The binder covers a patch of bacterial valyl-tRNA synthetase made of a proline-rich loop, glycine-containing turns and the exposed edge of a strand. It starts out meeting this surface with its second strand, the loop that follows and a helix. All structures and outcomes here reflect how a computer model sees the interface, and none comes from an experiment.

Target: MADDLGSDAPHLPTPAQIEAYGNGGFRFGGMSHRGSLLCFPDGMWAWPVASMADVSERTLAQVFARGETLDVFLIGAGRDPALLPQRLRALFHDHSISVDVMTTGAAVRTYNVLLAENRRAGVGLIAVD

Starting binder, the first lead: DDDEYDDEDDDEDYEIILRASAYNYRRGERRRRTFKAYYFPEWQKGRYTVRRAIRKQKRYIREYFRDKGYEDIEIEVEKRRLRR

The predicted pose of the binder on its target:
Amino acid sequence: MADDLGSDAPHLPTPAQIEAYGNGGFRFGGMSHRGSLLCFPDGMWAWPVASMADVSERTLAQVFARGETLDVFLIGAGRDPALLPQRLRALFHDHSISVDVMTTGAAVRTYNVLLAENRRAGVGLIAVD
Amino acid sequence: DDDEYDDEDDDEDYEIILRASAYNYRRGERRRRTFKAYYFPEWQKGRYTVRRAIRKQKRYIREYFRDKGYEDIEIEVEKRRLRR
Repeated sequence: MADDLGSDAPHLPTPAQIEAYGNGGFRFGGMSHRGSLLCFPDGMWAWPVASMADVSERTLAQVFARGETLDVFLIGAGRDPALLPQRLRALFHDHSISVDVMTTGAAVRTYNVLLAENRRAGVGLIAVD
Repeated sequence: DDDEYDDEDDDEDYEIILRASAYNYRRGERRRRTFKAYYFPEWQKGRYTVRRAIRKQKRYIREYFRDKGYEDIEIEVEKRRLRR
């Protein structure tokens, strides 16, 4: 009981192909998941981010904690392209993680390719309707 | 195992909590992990019943533990009906 206490239970302990997105969520692993999504080689989690304005050092903390296991991190910024603030880009650089920002749809497609190639990749996907 | 069959309609929205426990005899270690998922029939389009979706999620969890050398895998499932 004490091993997994807290507010951030994962959806899955491994990554899975993202089968669909929209309606404020994502389908993967045979289930539907409402809200934004954070995926790594070691699992898939809810991401408490509704827009690029919510992307910060705090909401990216899980990403930076994995600096030794990630080569690239994708950000699906929602419906429209967005810029990542320079401060955050510097943090990715300091952890030797390449970062790319794109629309959520593009990020889903790119992540699925990287996952199929067994790349050391993560993704943060902001949900769209 | 709390994953009992029931006769609830597959047209309902569910929050699903899966609580797993497993033991690694080589390391002398018990590990517990909790997972959260949702089932929205509208998004499933008839591909998976809620029972089948839970079975698939359990498969991911069991494979994870086996891959890490864990045995005696037990998964407790709690289904919670949601309002739309």

## Ser38 and His64

What happens with serine in place of the binder's Tyr38 and histidine in place of Tyr64? Tyr38, on the second strand, forms a backbone hydrogen bond with target Ser32, while Tyr64, on the helix, rests against target Pro13 and Thr14.

The modelled interaction gets much stronger, and this mutant becomes the current lead. Ser38 keeps the backbone bond, and His64 keeps only Pro13. Elsewhere, binder Glu42 gains a salt bridge to target Arg34, and binder Trp43 reaches target Ala20 and Tyr21. Smaller side chains may let the loop settle, though neither substitution can be credited separately here.

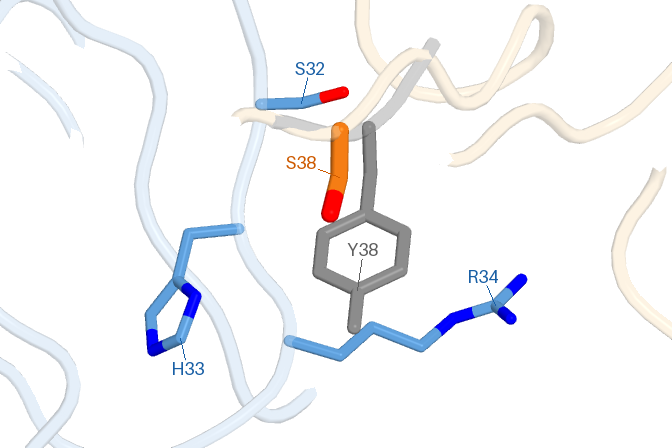
Serine in place of Tyr38 near target Ser32, His33 and Arg34, with the old side chain gray, the new one orange and the target blue. Throughout, dashed lines are the polar contacts of just the one model drawn; the text goes by what most predictions agree on, which may be fewer bonds.

## Asp42

Glu42, in the binder's loop, pairs with target Arg34. How does aspartate fare in its place?

The substitution is predicted to be harmless, and the current lead stays. The shorter Asp42 makes no lasting target contact, while binder His64 picks up target Thr14. The salt bridge appears dispensable in this setting.

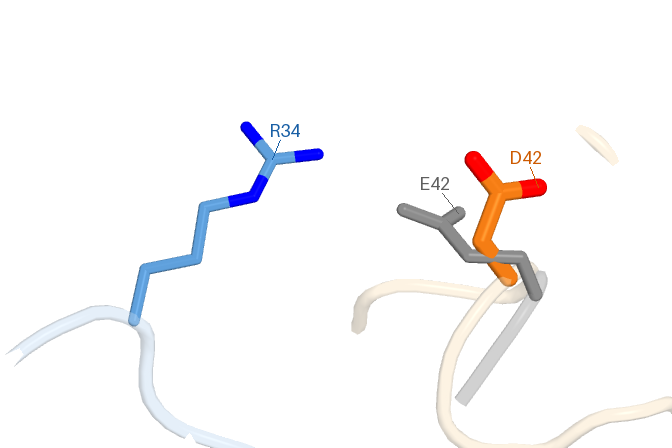
Aspartate in place of Glu42, with target Arg34.

## Ser19 and Glu56

What follows from serine in place of the binder's Arg19 and glutamate in place of Lys56? Arg19, on the first strand, has no stable target contact. Helix residue Lys56 forms a salt bridge with target Glu19 and lies against Gly29.

Computed binding goes down sharply, so both are dropped. Ser19 remains uninvolved, Glu56 only grazes target Gly29 and Gly30, and binder Ile61 loses target Pro13. Putting an acid near the target's glutamate plausibly turns attraction into repulsion.

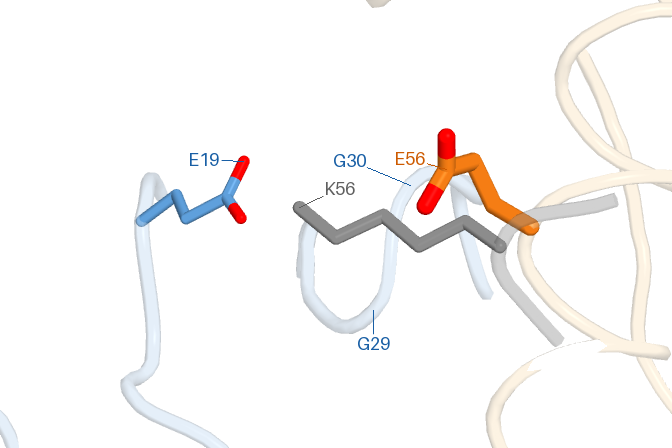
Glutamate in place of Lys56, with target Glu19, Gly29 and Gly30.

## Arg60 and Tyr64

On the binder's helix, Tyr60 contacts target Leu12, Ala16 and Gly29, and His64 contacts Pro13. What do arginine in place of Tyr60 and tyrosine in place of His64 do?

By the model, this mutant is far less likely to bind, and it is set aside. Arg60 hydrogen-bonds to the Gly29 backbone but loses Ala16, while Tyr64 keeps Pro13. Several binder contacts with target Met31, Ser32 and Arg34 also disappear. A flexible, charged side chain may suit this nonpolar spot less than a ring, although Tyr64 could contribute.

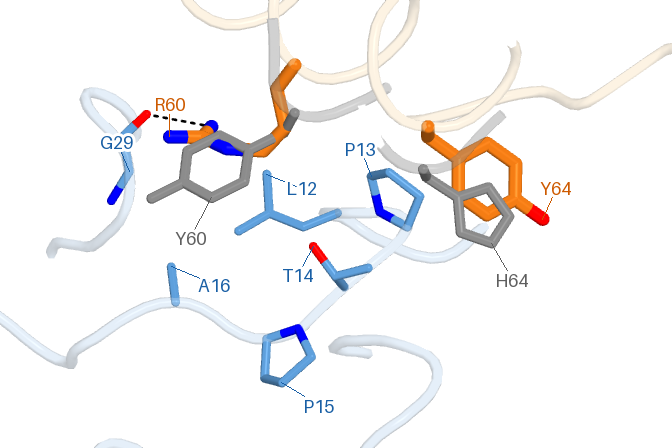
Arginine in place of Tyr60 and tyrosine in place of His64, with target Leu12 through Ala16 and Gly29.

## His35 and Asn38

What about histidine in place of the binder's Phe35, with asparagine in place of Ser38? Phe35 lies along target Pro10, His11, Leu12 and Pro13, and Ser38 bonds to the Ser32 backbone.

The pair is predicted to be very harmful and is discarded. The model cannot place the binder with any certainty, leaving no contacts to interpret. A smaller, more polar ring may cover the prolines poorly, but the asparagine could also be responsible.

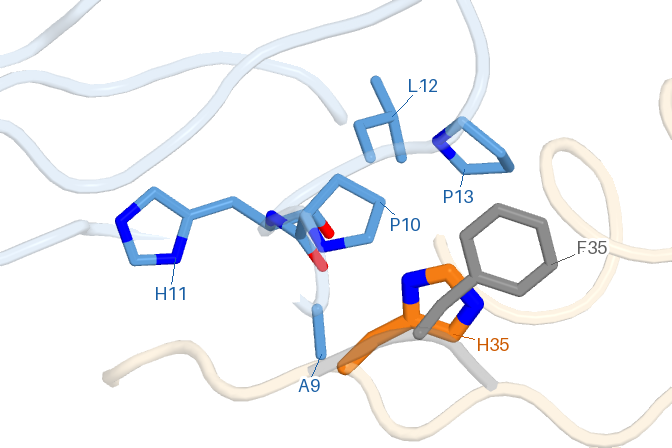
Histidine in place of Phe35, with target Ala9 through Pro13.

## Tyr38

Binder Ser38 meets target Ser32 through its backbone. What does tyrosine in its place do, with nothing else altered?

It is predicted to diminish binding, so the current lead stands. Tyr38 keeps the backbone bond and touches target His11, which binder Phe35 stops contacting, while binder Tyr60 gains target Thr14. The rings may compete for room. Serine therefore seems to account for some of the first mutant's gain.

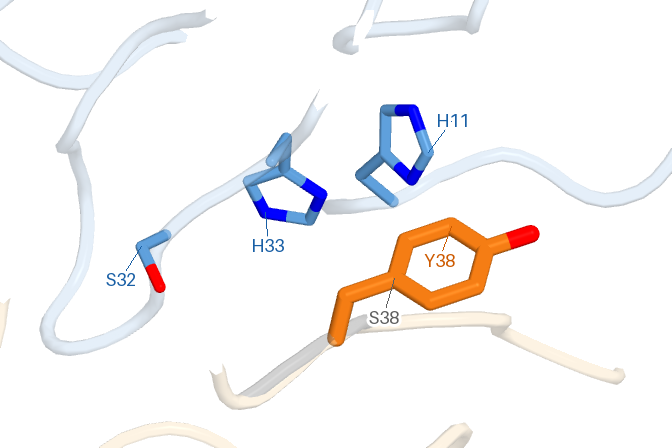
Tyrosine in place of Ser38, with target His11, Ser32 and His33.

## Asp19 and Leu56

Binder Arg19 makes no regular target contact, whereas Lys56 engages target Glu19 and Gly29. How does the design respond to aspartate in place of Arg19 and leucine in place of Lys56?

The modelled interaction gets weaker, and neither is kept. Asp19 has no steady partner, Leu56 just brushes target Gly29 and Gly30, and other contacts with target Pro13, His33 and Arg34 lapse. The milder decline than with Glu56 fits losing an attraction without adding a repulsion there, though both mutants also remove Arg19.

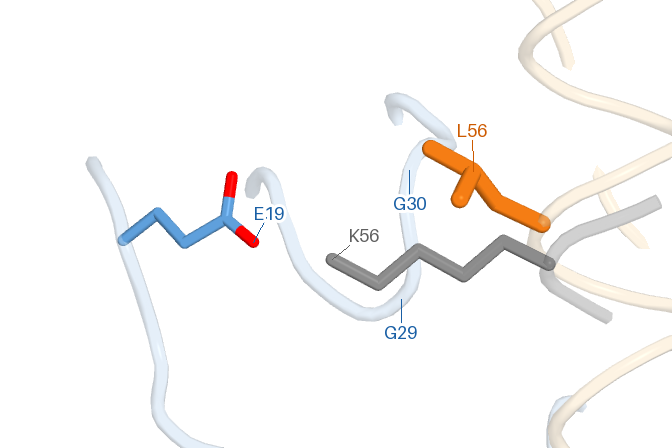
Leucine in place of Lys56, with target Glu19, Gly29 and Gly30.

## Tyr38 and Leu43

What if tyrosine in place of the binder's Ser38 comes with leucine in place of Trp43? Ser38 bonds to the target's Ser32 backbone. Trp43, in the loop, spreads over target Ala20 through Asn23, Gly25 through Arg27, and Ser32.

Computed binding goes up, making this the current lead. Leu43 covers target Asn23, Gly25, Ser32 and Arg34, retaining a backbone hydrogen bond to Arg27. Binder Tyr38 touches target His11, and binder Gln44 gains hydrogen bonds to Ser32. Since tyrosine alone was unfavorable, leucine makes the difference, perhaps by letting the loop sit closer despite touching fewer residues.

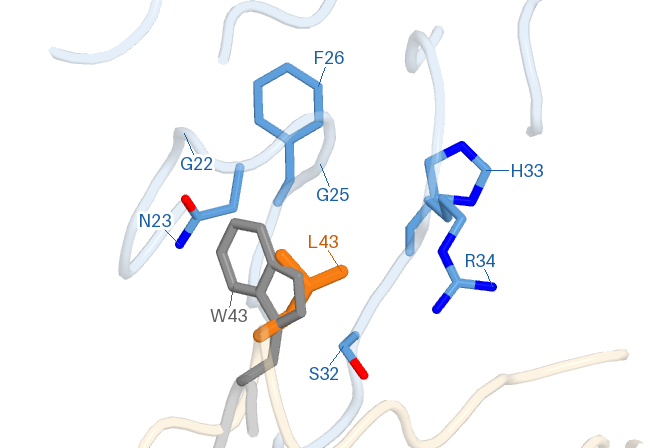
Leucine in place of Trp43, with target Gly22, Asn23, Gly25, Phe26 and Ser32 through Arg34.

## Met53

Ala53, on the binder's helix, touches target Met31. What is the effect of methionine in its place?

The substitution is predicted to boost binding and joins the current lead. Met53 contacts both target Gly30 and Met31, and binder Gln57 gains a hydrogen bond to the target's Gly29 backbone, although a few contacts elsewhere fade. The longer nonpolar side chain probably fills space that alanine leaves open.

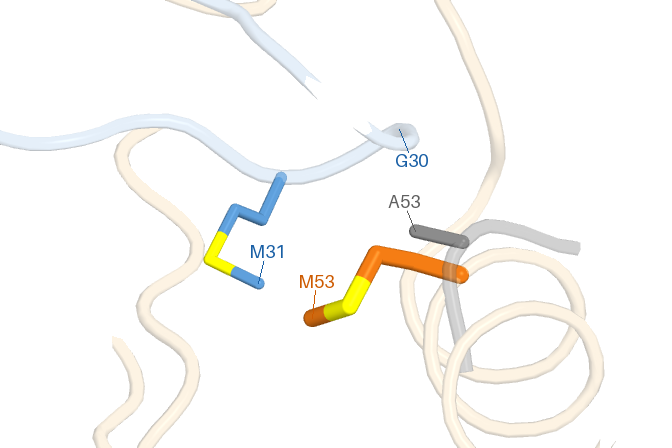
Methionine in place of Ala53, with target Gly30 and Met31.

## Arg36 and Ile38

How do arginine in place of the binder's Lys36 and isoleucine in place of Tyr38 fare? Lys36 makes backbone hydrogen bonds to target Pro10 and His11. Tyr38 touches His11 and pairs with the Ser32 backbone.

The modelled interaction weakens greatly, and the mutant is abandoned. Arg36 preserves its bonds, but Ile38 loses the backbone pairing and hardly reaches Ser32 or His33. Binder Leu43 shifts, and Gln44 loses its bond to target Gly30. Disrupted strand pairing is a likely cause, though isoleucine is not tested alone.

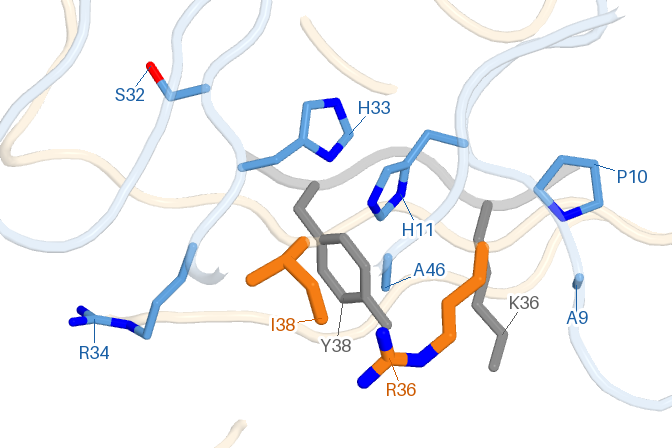
Arginine in place of Lys36 and isoleucine in place of Tyr38, with target Ala9 through His11, Ser32 through Arg34, and Ala46.

## Tyr65

Phe65, on the binder's helix, has no persistent target contact. What does tyrosine in its place do?

Computed binding is essentially unchanged, and phenylalanine stays. Tyr65 finds no partner either, so its added hydroxyl presumably has little to offer.

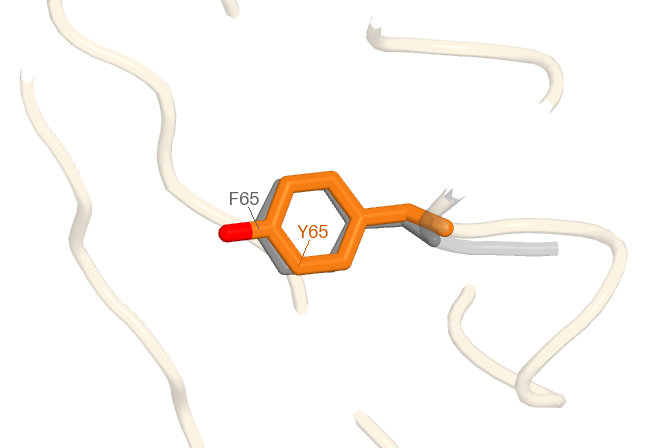
Tyrosine in place of Phe65, with no target residue near enough to draw.

## Asn31 and Val47

Binder Arg31, on the second strand, skims target Ala2, and binder Arg47, in the loop, sits near the similarly charged target Arg27. What comes of asparagine in place of Arg31 and valine in place of Arg47?

The pair is predicted to be harmless but is not adopted. Asn31 has no stable contact, Val47 rests against Arg27, and the binder gains backbone hydrogen bonds to Arg27 and Ser32. Removing the like charge brings no net gain, suggesting that it costs little.

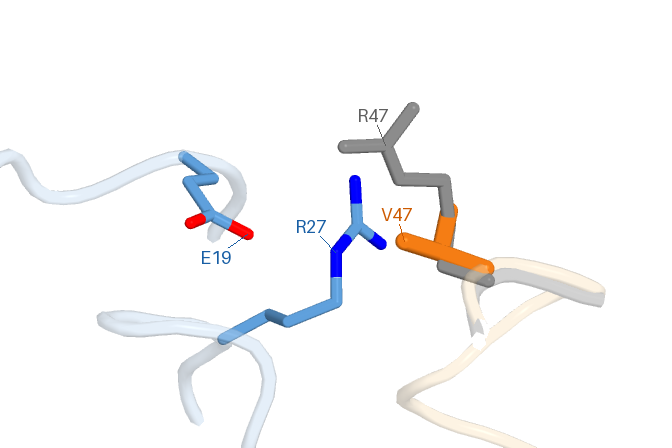
Valine in place of Arg47, with target Glu19 and Arg27.

## Asp42 and Val57

What happens with aspartate in place of the binder's Glu42 and valine in place of Gln57? Glu42 pairs with target Arg34. Gln57, on the helix, bonds to the target's Gly29 backbone and touches Met31.

This mutant is more likely to bind, by the model, and becomes the current lead. Asp42 keeps the salt bridge this time, while Val57 makes only glancing contacts. Binder Phe35, Lys56 and Tyr60 regain target His11, Glu19 and Ala16, respectively. A compact valine may let its neighbors settle, but aspartate's earlier neutral result came in a different design, so the credit remains uncertain.

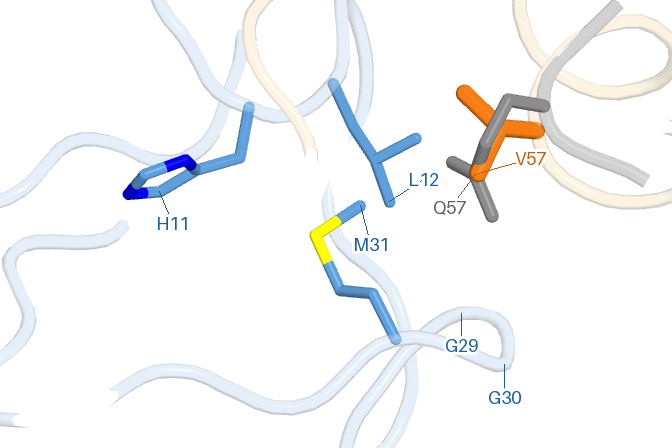
Valine in place of Gln57, with target His11, Leu12 and Gly29 through Met31.

## Thr44

Gln44, in the binder's loop, hydrogen-bonds to target Ser32 and the Gly30 backbone. How does threonine do in its place?

Computed binding goes down, so glutamine remains. Thr44 keeps a hydrogen bond to Ser32 but loses the packing against it and the bond to Gly30. It is probably too short to span both residues.

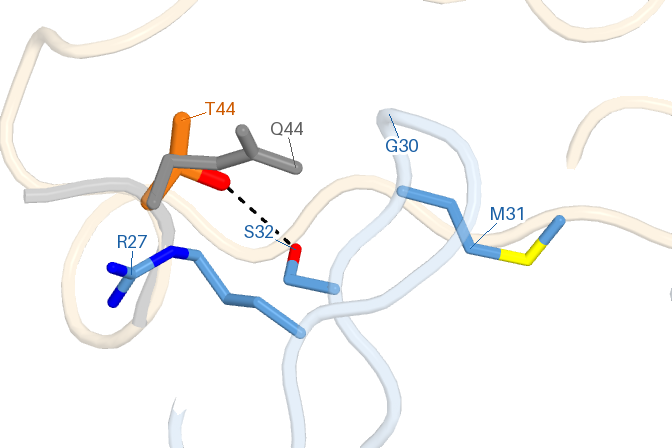
Threonine in place of Gln44, with target Arg27 and Gly30 through Ser32.

## Thr13

What is the effect of threonine in place of the binder's Asp13, a loop residue in slight contact with target Arg34?

The modelled interaction holds about level, and the current lead is retained. Thr13 makes no lasting contact. Binder Asp42 already pairs with Arg34, which may make a second acid unnecessary.

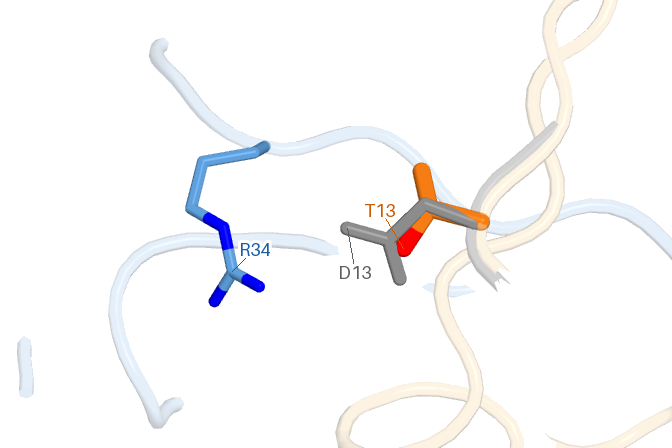
Threonine in place of Asp13, with target Arg34.

## Arg35 and Ile60

Binder Phe35 covers target Pro10 through Pro13, and Tyr60 meets target Leu12, Ala16 and Gly29. What follows from arginine in place of Phe35 and isoleucine in place of Tyr60?

Together they are predicted to diminish binding severely, and neither is kept. No reliable bound arrangement emerges. Removing both rings probably strips much of the nonpolar cover from the proline-rich loop, though their separate shares are unknown.

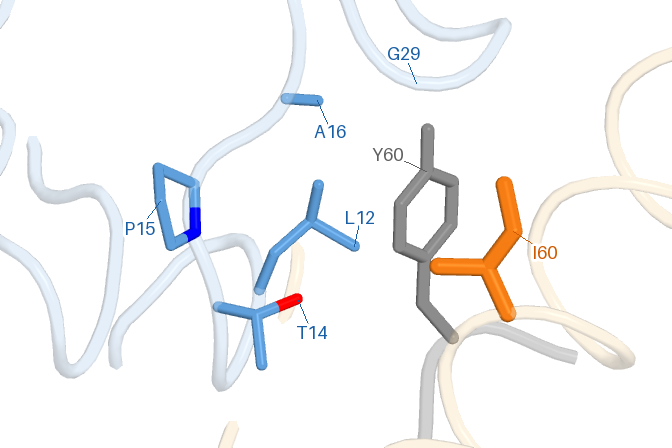
Isoleucine in place of Tyr60, laid onto the earlier design's pose, with target Leu12, Thr14 through Ala16, and Gly29.

## Lys44 and Ala64

How does the binder respond to lysine in place of Gln44 and alanine in place of His64? Gln44 bonds to target Gly30 and Ser32, and His64 leans on target Pro13.

The combination is predicted to be strongly harmful and is dropped. Ala64 still touches Pro13, but Lys44 has no steady contact. Losing glutamine's hydrogen bonds is a plausible cause, consistent with the threonine mutant, although the smaller alanine may add to the decline.

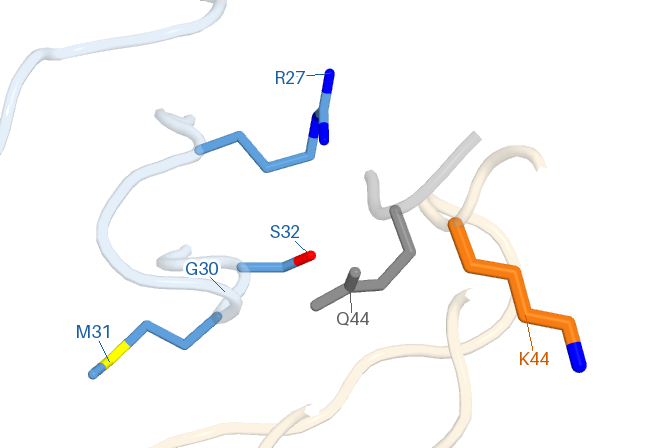
Lysine in place of Gln44, with target Arg27 and Gly30 through Ser32.

## The overall best

The best design carries Asp42, Leu43, Met53, Val57 and His64, with Tyr38 restored. It is predicted to bind far better than the start, with a confidently modelled interface.

Final binder: DDDEYDDEDDDEDYEIILRASAYNYRRGERRRRTFKAYYFPDLQKGRYTVRRMIRKVKRYIREHFRDKGYEDIEIEVEKRRLRR

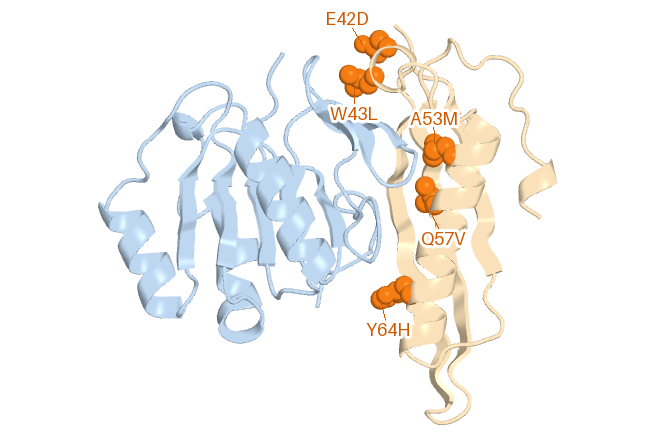
The final complex, with the target pale blue, the binder pale orange and side chains that differ from the start as orange spheres.

## What this target wants

The predictions favor aromatic rings at binder positions 35 and 60 against the target's proline-rich loop, with Ile61 and His64 beside target Pro13. They also favor backbone hydrogen bonds from binder positions 36 and 38 to target Pro10 and Ser32. Serine suits position 38 alongside Trp43, while tyrosine works alongside Leu43.

In the binder's loop, the model prefers leucine to tryptophan at 43 when Tyr38 is present, and glutamine at 44 to bridge target Gly30 and Ser32. On the helix, it favors methionine at 53 over target Gly30 and Met31, and lysine at 56 facing target Glu19. A small valine at 57 does well together with aspartate at 42, which faces target Arg34. Binder positions 13, 31, 47 and 65 tolerate the substitutions tried.

The predictions argue against shortening Gln44. With less certainty, since the evidence comes from paired substitutions, they also discourage replacing the rings at 35 and 60, disturbing the strand pairing at 38, and removing or reversing the charge at 56.